# Tuning a minibinder against an ASCH domain-containing protein

The target is an ASCH domain-containing protein, or possibly one domain of it. Its binding site combines a strand near the N-terminus with neighbouring loops and helices.

Target sequence: MNNNKIQFVSDALVQQIIEGRKTASVTTLEEVDQKEDEYNDPLVVGKYYDVYDSKLKKKATIGIVAMELCRWDSIPERLWQGETNSNADEFRSDHREYFNNPDDDFEFIAYYFGVVNQS

Starting minibinder, 92 residues: SKEEKREELLDEMEEIKEEFLPNDKELKEKIKKYEEAETEEEIEKEIEEVLILIQERLEGKKTLKIKKSLKKLFKDANKVFPGKGYVNVSMF

A model of the two together, with the target as the first chain:
């Protein structure tokens, strides 16, 4: 199987993951509801994913340990800490354009992970 | 067929260029090199180079529209050269 891969668009994000500072990220309800097929393997609790940098080089393996439905107006501490933010307001500032200026009741998915050392 | 998947991938590369990077001459030339690739070694190299260049040019542009386009491009790159190009994309 060739599907358990996540490419982060910034090498800084990958370095944060390797160093154990980044332990969370975001996805959308639509993406979580995707059906698995030969070329599309959705993010699932209990699975391992190889992490790739912007040069498409494998740098780490992570395991997804939890997922959480979030509201824009109620950013969990675990989420903004895991995204290396200082508070919920900073999280919202960093993600506002990405989520297209969401309303207070906008819902999205947080996923939480840890680095699995390569053996 | 593999040639049909290659043409579909080429169309996607051109669509990303037209929508997000319409005046990028280097990307235009790199896509042309992919179109002209003939061997499996050349195809693998040019797919990777186009993906890397597109990401470099879109660095810092963190929108769901761009994420969706990149994810589709990576998925379809894997159809042309299995084991390459299929990854989930995260902007955060």
């Amino acid at each position: 199987m060739n599907n358990n891969k996540i490419q982060f668009v910034s090498d800084a994000l990958v370095q944060q993951i390797i160093e154990g500072r980044k332990t969370a990220s975001v996805t959308t309800l639509e993406e979580v509801d995707q059906k698995e097929d030969e070329y599309n393997d959705p993010l699932v609790v209990g699975k391992y994913y190889d992490v790739y940098d912007s040069k498409l080089k494998k740098k780490a393996t992570i395991g997804i340990v939890a997922m959480e439905l979030c509201r824009w107006d109620s950013i969990p501490e675990r989420l903004w800490q895991g995204e290396t933010n200082s508070n919920a307001d900073e999280f919202r500032s960093d993600h506002r354009e990405y989520f297209n200026n969401p309303d207070d009741d906008f819902e999205f998915i947080a996923y939480y992970f840890g680095v699995v050392n390569q053996s | 067929s593999k040639e049909e998947k290659r043409e579909e991938l080429l169309d996607e590369m051109e669509e990303i260029k037209e929508e997000f990077l319409p005046n990028d001459k280097e990307l235009k030339e790199k896509i042309k090199k992919y179109e002209e690739a003939e061997t499996e070694e050349e195809i693998e190299k040019e797919i990777e180079e186009v993906l890397i260049l597109i990401q470099e040019r879109l660095e810092g542009k963190k929108t769901l529209k761009i994420k969706k386009s990149l994810k589709k491009l990576f998925k379809d790159a894997n159809k042309v050269f299995p084991g390459k190009g299929y990854v989930n994309v995260s902007m955060f």

All structures and binding verdicts here are computed, and none has been tested experimentally. Each mutant is built on and compared with the incumbent, the best design so far. Residues belong to the binder unless marked as the target's.

## 1. Gly83Pro/Val89Lys/Phe92Pro

Problem: Is Gly83Pro/Val89Lys/Phe92Pro a help, a hindrance, or neither for binding?

Solution: A large predicted hindrance. Phe92 originally rests against target Val26, Asp94, His95 and Tyr98, while Gly83 and Val89 only graze the target. The mutant cannot be placed with confidence, so losing the aromatic ring is just one possible cause.

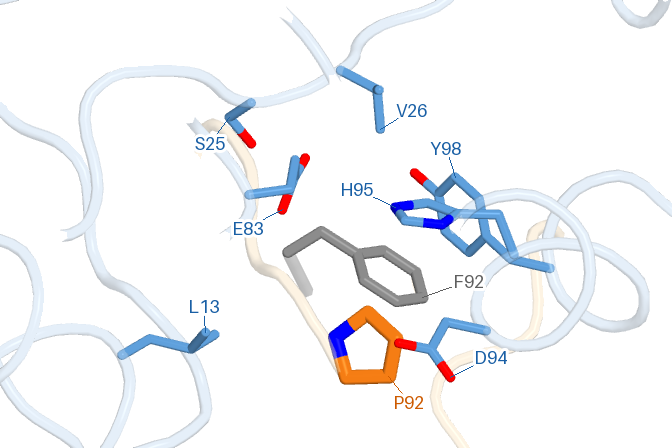
Phe92Pro laid onto the earlier pose near target His95 and Tyr98, with the old side chain gray, the new one orange and target residues blue. In every panel, a dashed line is a polar contact in that particular model; only those that persist from model to model count as bonds in the text.

## 2. Lys62His/Phe92Pro

Problem: Tighter or looser binding after Lys62His/Phe92Pro?

Solution: Looser, as modelled. His62 meets target Val9 and Pro92 meets target Leu13, but Phe92's packing and its backbone hydrogen bond to target Ser25 disappear. Proline probably fills this site poorly, though its effect is not isolated.

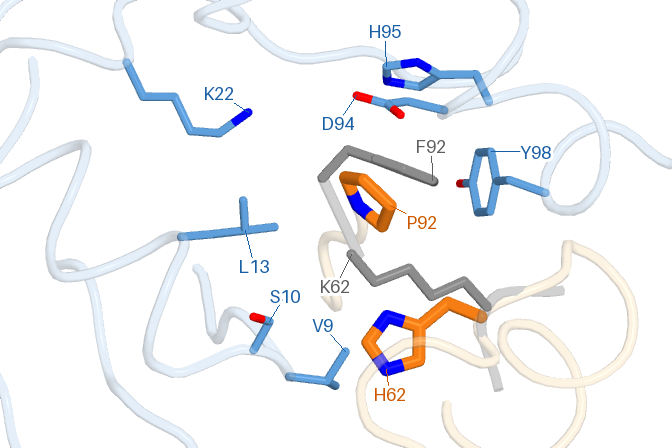
Phe92Pro and Lys62His with target Val9, Leu13, Lys22 and Tyr98.

## 3. Gln55Leu

Problem: Is Gln55Leu something I'd regret ordering?

Solution: No, predicted binding improves greatly. Position 55, in the third helix, trades a hydrogen bond to target Gln7 for packing against target Val9 and Ser54, and Phe74 now reaches target Leu56. A nonpolar side chain apparently suits this partly greasy patch better than an amide. This mutant becomes the incumbent.

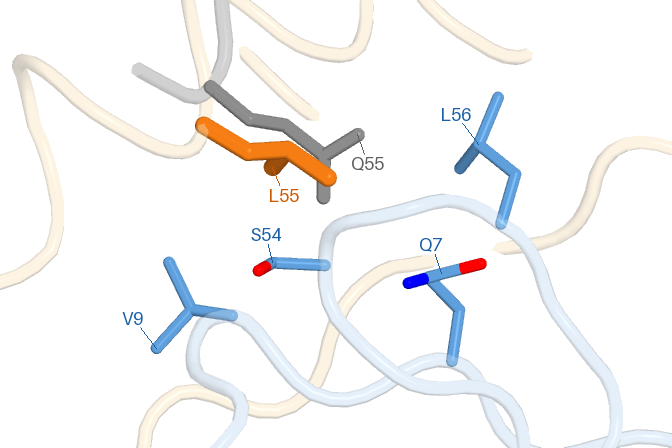
Gln55Leu with target Gln7, Val9, Ser54 and Leu56.

## 4. Glu59Trp

Problem: Glu59Trp would impair recognition of the target. True?

Solution: True, and severely so in the prediction. This loop residue keeps touching target Ser10 and adds target Val9, while Asn78 loses target Tyr39. These small shifts do not explain so large a drop.

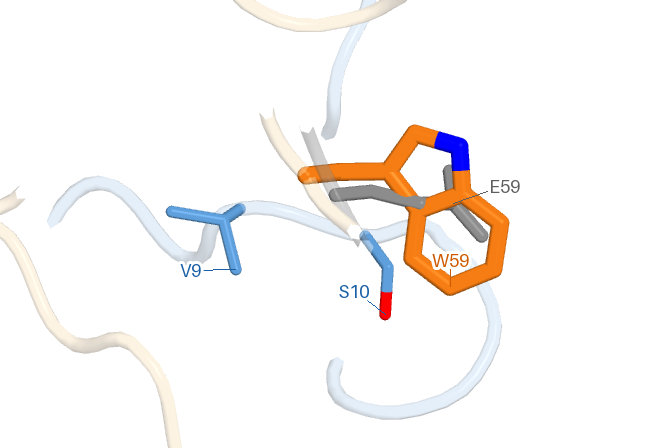
Glu59Trp beside target Val9 and Ser10.

## 5. Asn78Ala/Val87Ile/Phe92Lys

Problem: What verdict does Asn78Ala/Val87Ile/Phe92Lys earn?

Solution: Unfavourable; computed binding falls sharply. Ala78 still touches target Tyr39, but Ile87 nearly loses target Lys5. Lys92 gives up target Val26 and hydrogen-bonds to the backbone of target Asp94. Reduced packing may be responsible, but no single mutation can be blamed.

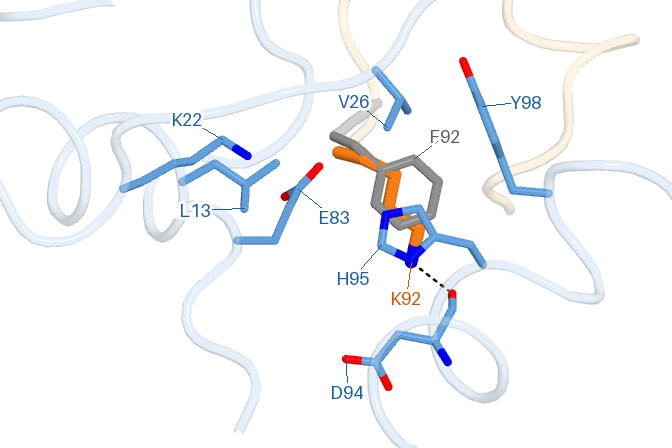
Phe92Lys with target Val26, Asp94, His95 and Tyr98.

## 6. Glu59Leu/Gly85Ala/Ser90Val

Problem: Would Glu59Leu/Gly85Ala/Ser90Val hurt the binder's grip?

Solution: Yes, the predicted grip is much weaker. Leu59 stays on target Ser10, while Ala85 exchanges a backbone hydrogen bond to target Lys5 for contact with target Tyr52. Val90 preserves the pairing between binder and target strands and adds target Ile6, though its branched side chain may crowd that junction.

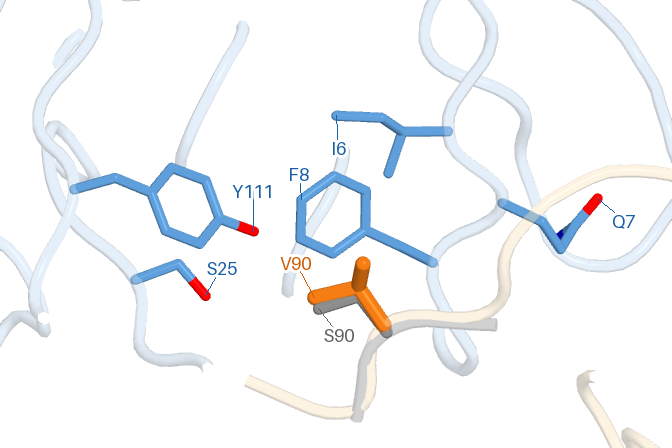
Ser90Val with target Ile6, Gln7, Phe8 and Ser25.

## 7. Ile52Phe/Lys75Leu

Problem: Does Ile52Phe/Lys75Leu help binding, hinder it, or neither?

Solution: It is expected to hinder binding badly. Leu75 retains target Tyr39, but Phe52 and its helix neighbour Leu51 both lose target Leu56. The ring may unsettle this helix, and a new salt bridge from Lys79 to target Glu38 does not compensate.

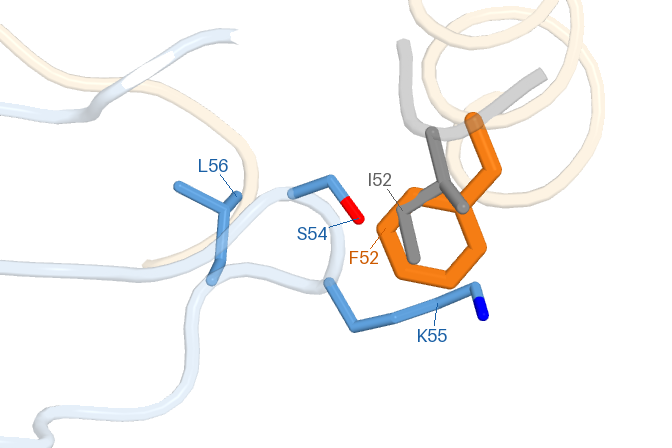
Ile52Phe beside target Ser54, Lys55 and Leu56.

## 8. Phe92Tyr

Problem: Does Phe92Tyr make binding tighter or looser?

Solution: Neither, really, by prediction. Tyrosine keeps the terminal residue's contacts and adds a hydrogen bond to the backbone of target Asp94. The hydroxyl seems tolerated without clear benefit, so Phe92 stays.

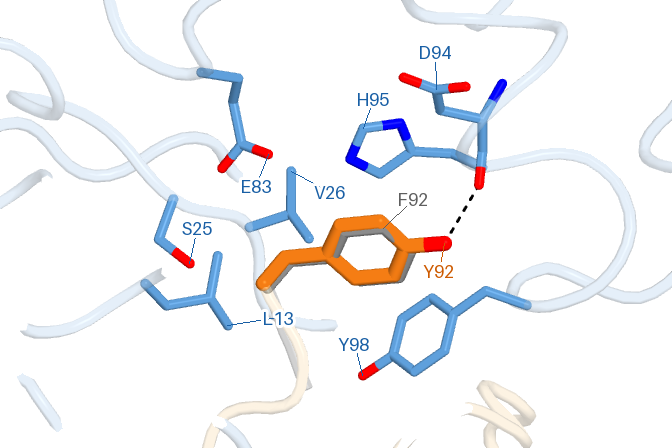
Phe92Tyr among target Val26, Asp94, His95 and Tyr98.

## 9. Ile52Tyr/Ser90Val

Problem: Would I regret ordering Ile52Tyr/Ser90Val?

Solution: Probably; modelled binding gets far worse. Tyr52 gains target Ser54 but loses target Leu56, and Val90 again adds target Ile6. An aromatic at 52 and valine at 90 have each now appeared in two poor mutants, though never alone.

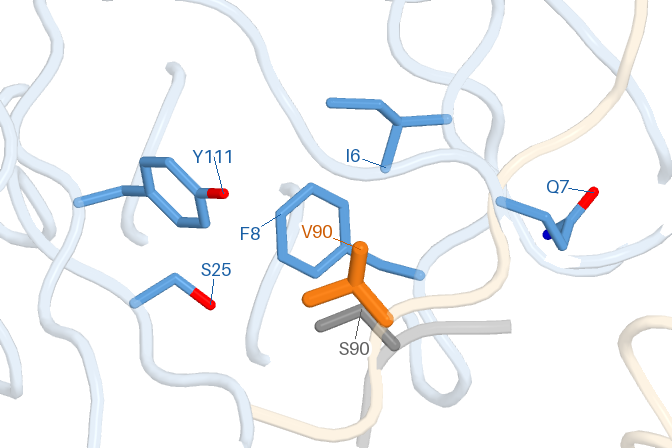
Ser90Val near target Ile6, Phe8, Ser25 and Tyr111.

## 10. Gly83Gln/Tyr86Pro/Met91Ile

Problem: Gly83Gln/Tyr86Pro/Met91Ile would impair recognition. True?

Solution: Not true; predicted recognition improves. Where Tyr86 hardly reaches the target, Pro86 nestles against target Asn4, Tyr39, Asn40 and Asp41 and forms a backbone hydrogen bond with target Lys5. Gln83 makes no lasting contact, and Ile91 keeps target Tyr98 but loses target Val9. Proline may usefully stiffen the loop, although it is not tested alone. All three mutations enter the incumbent.

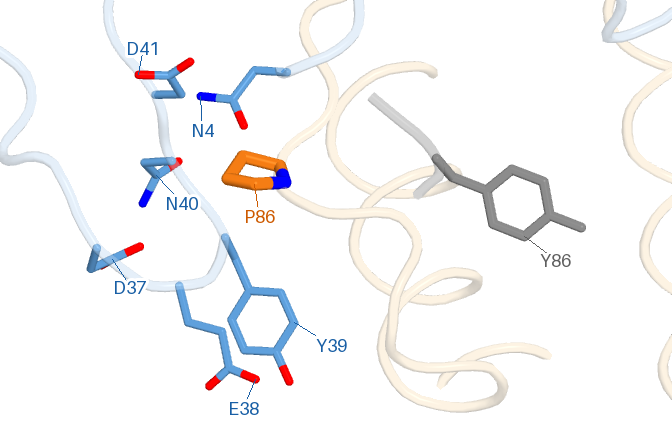
Tyr86Pro near target Asn4, Tyr39, Asn40 and Asp41, with the old binder laid onto the new pose.

## 11. Pro86Tyr/Val89Ile/Phe92Lys

Problem: What is the verdict on Pro86Tyr/Val89Ile/Phe92Lys?

Solution: Unfavourable; expected binding drops steeply. Restoring tyrosine removes proline's close loop contacts, Ile89 settles against target Gln7, and Lys92 again loses target Val26. This fits a useful role for Pro86 without proving it.

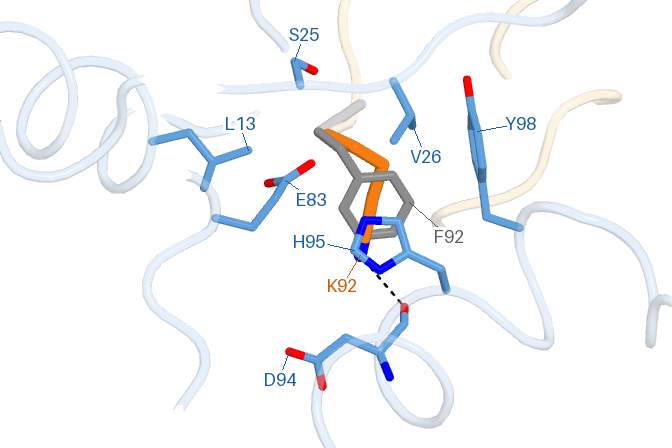
Phe92Lys near target Ser25, Val26, Asp94 and Tyr98.

## 12. Leu64Gln/Gly85Phe

Problem: Would Leu64Gln/Gly85Phe weaken the hold on the target?

Solution: No, the computed hold improves. Gln64, in the fourth helix, keeps target Tyr98 but releases target Thr28. Phe85 gains a backbone hydrogen bond to target Asn3, as does Gln83 to target Lys5, and Lys67 hydrogen-bonds to target Tyr98. The benefit may come from a better-seated loop, but neither mutation is isolated. Both join the incumbent.

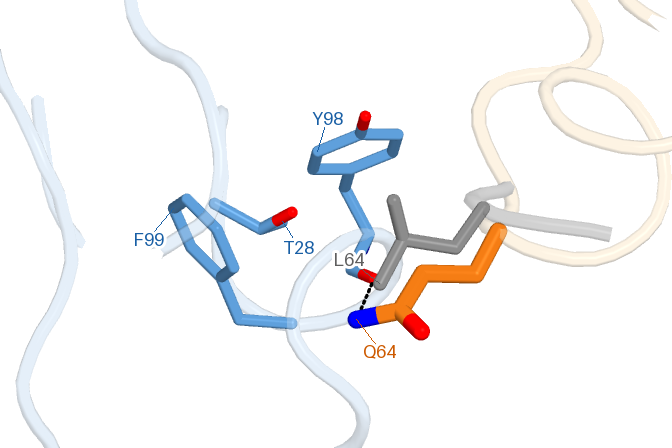
Leu64Gln with target Thr28, Tyr98 and Phe99.

## 13. Asn78Asp/Phe85Ile

Problem: Is Asn78Asp/Phe85Ile a help, a hindrance, or neither?

Solution: A hindrance to predicted binding. Asp78 gains a hydrogen bond to target Asn3, and Ile85 keeps its backbone bond there. However, Val87 loses its bond to that residue and Lys71 its bond to target Gln34, which may outweigh the gain.

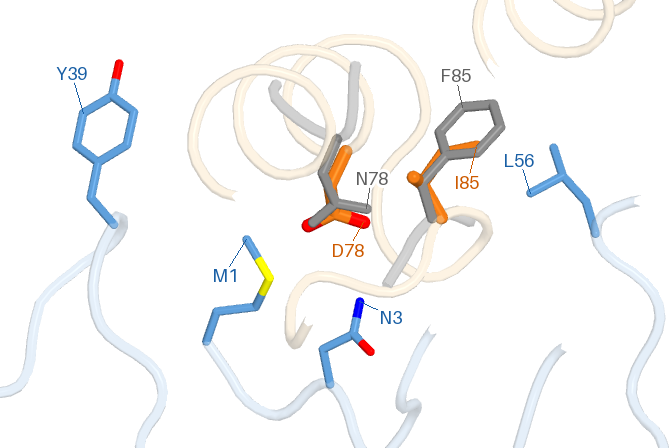
Phe85Ile and Asn78Asp with target Asn3 and Tyr39.

## 14. Gln64Leu/Phe92Lys

Problem: Tighter or looser after Gln64Leu/Phe92Lys?

Solution: Neither, really; modelled binding is about level. Leu64 adds packing with target Thr28 and Phe99 and a backbone hydrogen bond with target Tyr98. Unlike in earlier mutants, Lys92 retains target Val26, suggesting that tolerance for lysine depends on its surroundings. The incumbent stays.

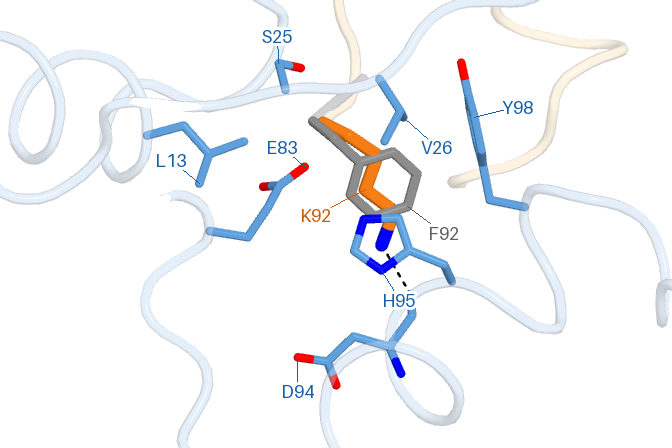
Phe92Lys among target Val26, Glu83, His95 and Tyr98.

## 15. Lys79Tyr/Phe92Met

Problem: Is Lys79Tyr/Phe92Met an order I'd regret?

Solution: Not really; predicted binding is essentially unchanged. Tyr79 still lies against target Tyr39, and Met92 keeps target Val26, His95 and Tyr98 while losing target Asp94. A long nonpolar chain can apparently stand in for the ring, but neither mutation is kept.

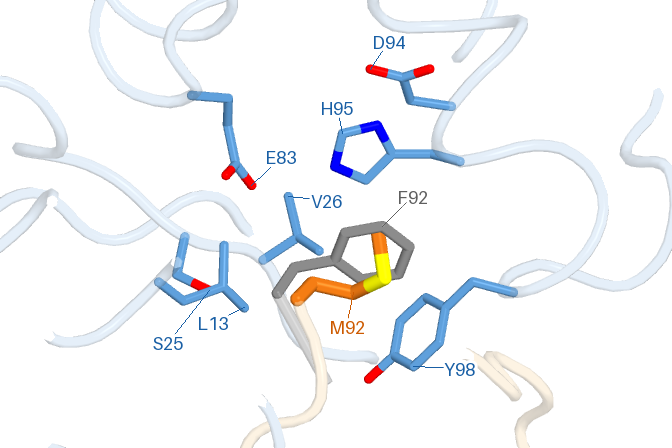
Phe92Met with target Val26, Asp94, His95 and Tyr98.

## 16. Lys5Ile/Ile91Arg

Problem: Lys5Ile/Ile91Arg would impair recognition. True?

Solution: True, according to the prediction. Binder position 5 loses a faint contact with target Tyr39, while Arg91 still touches target Val9 and Tyr98. Elsewhere, Glu48 leaves target Leu56 and Lys62 loses its backbone bond with target Tyr98. A charge at 91 may suit its largely nonpolar neighbours poorly, though either mutation could contribute.

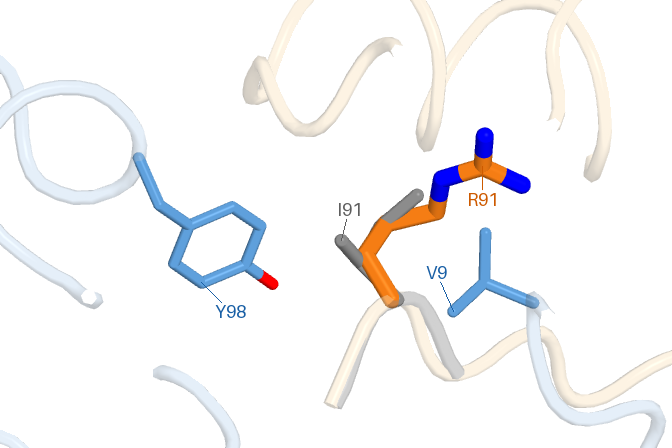
Ile91Arg with target Val9 and Tyr98.

## 17. Ile52Met

Problem: Would Ile52Met hurt the binder's grip?

Solution: No, binding is expected to hold steady. Methionine keeps both target Lys55 and Leu56, perhaps because it flexes where the aromatic rings cannot. Leu55 loses target Ser54 at no evident cost, and the incumbent stays.

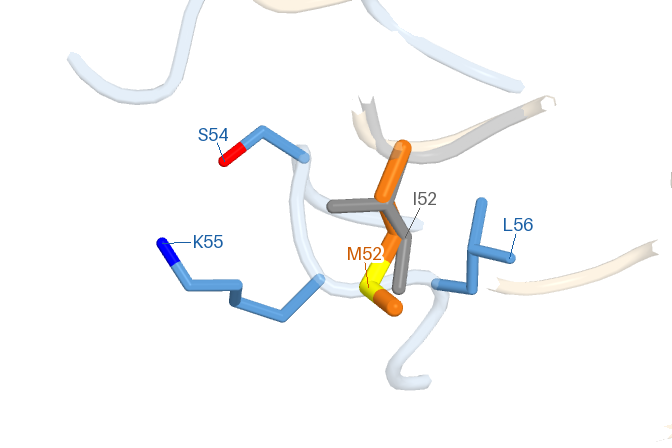
Ile52Met beside target Ser54, Lys55 and Leu56.

## What the target wants

The best design is mutant 12, carrying Gln55Leu/Leu64Gln/Gly83Gln/Gly85Phe/Tyr86Pro/Met91Ile. Its interface is confidently modelled, and its predicted binding is far better than the start's.

Final sequence: SKEEKREELLDEMEEIKEEFLPNDKELKEKIKKYEEAETEEEIEKEIEEVLILILERLEGKKTQKIKKSLKKLFKDANKVFPQKFPVNVSIF

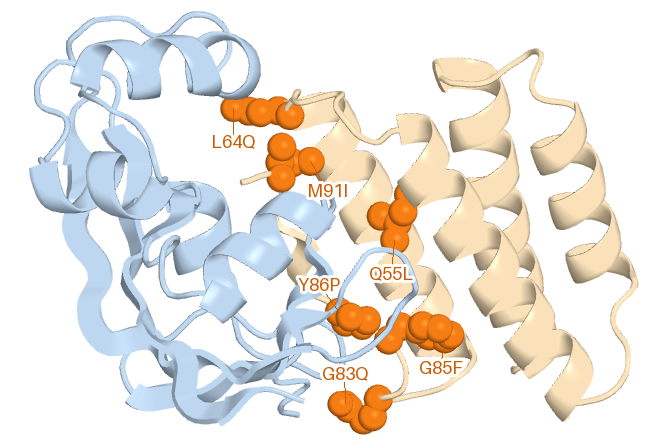
The final complex, with the target pale blue, the binder pale orange and side chains that differ from the start as orange spheres.

The predictions favour a binder strand whose Asn88 and Ser90 pair with the target backbone at Gln7 and Val9, with helices packed alongside. On those helices, Lys67 and Lys71 form salt bridges with target Glu31, while Leu51, Ile52 and Phe74 cover target Leu56. Leucine at 55 is the clearest preference and the only gain traced to a single mutation.

Evidence from combined mutations also favours a loop containing Phe85 and Pro86, a small polar serine at 90 and a nonpolar residue at 91. Position 92 appears to need a side chain that spans target Val26, His95 and Tyr98: phenylalanine, tyrosine and methionine serve, while lysine is unreliable.

The predictions argue against tryptophan at 59. Less certainly, since none is tested alone, they also discourage aromatics at 52, valine at 90, arginine at 91 and proline at 92.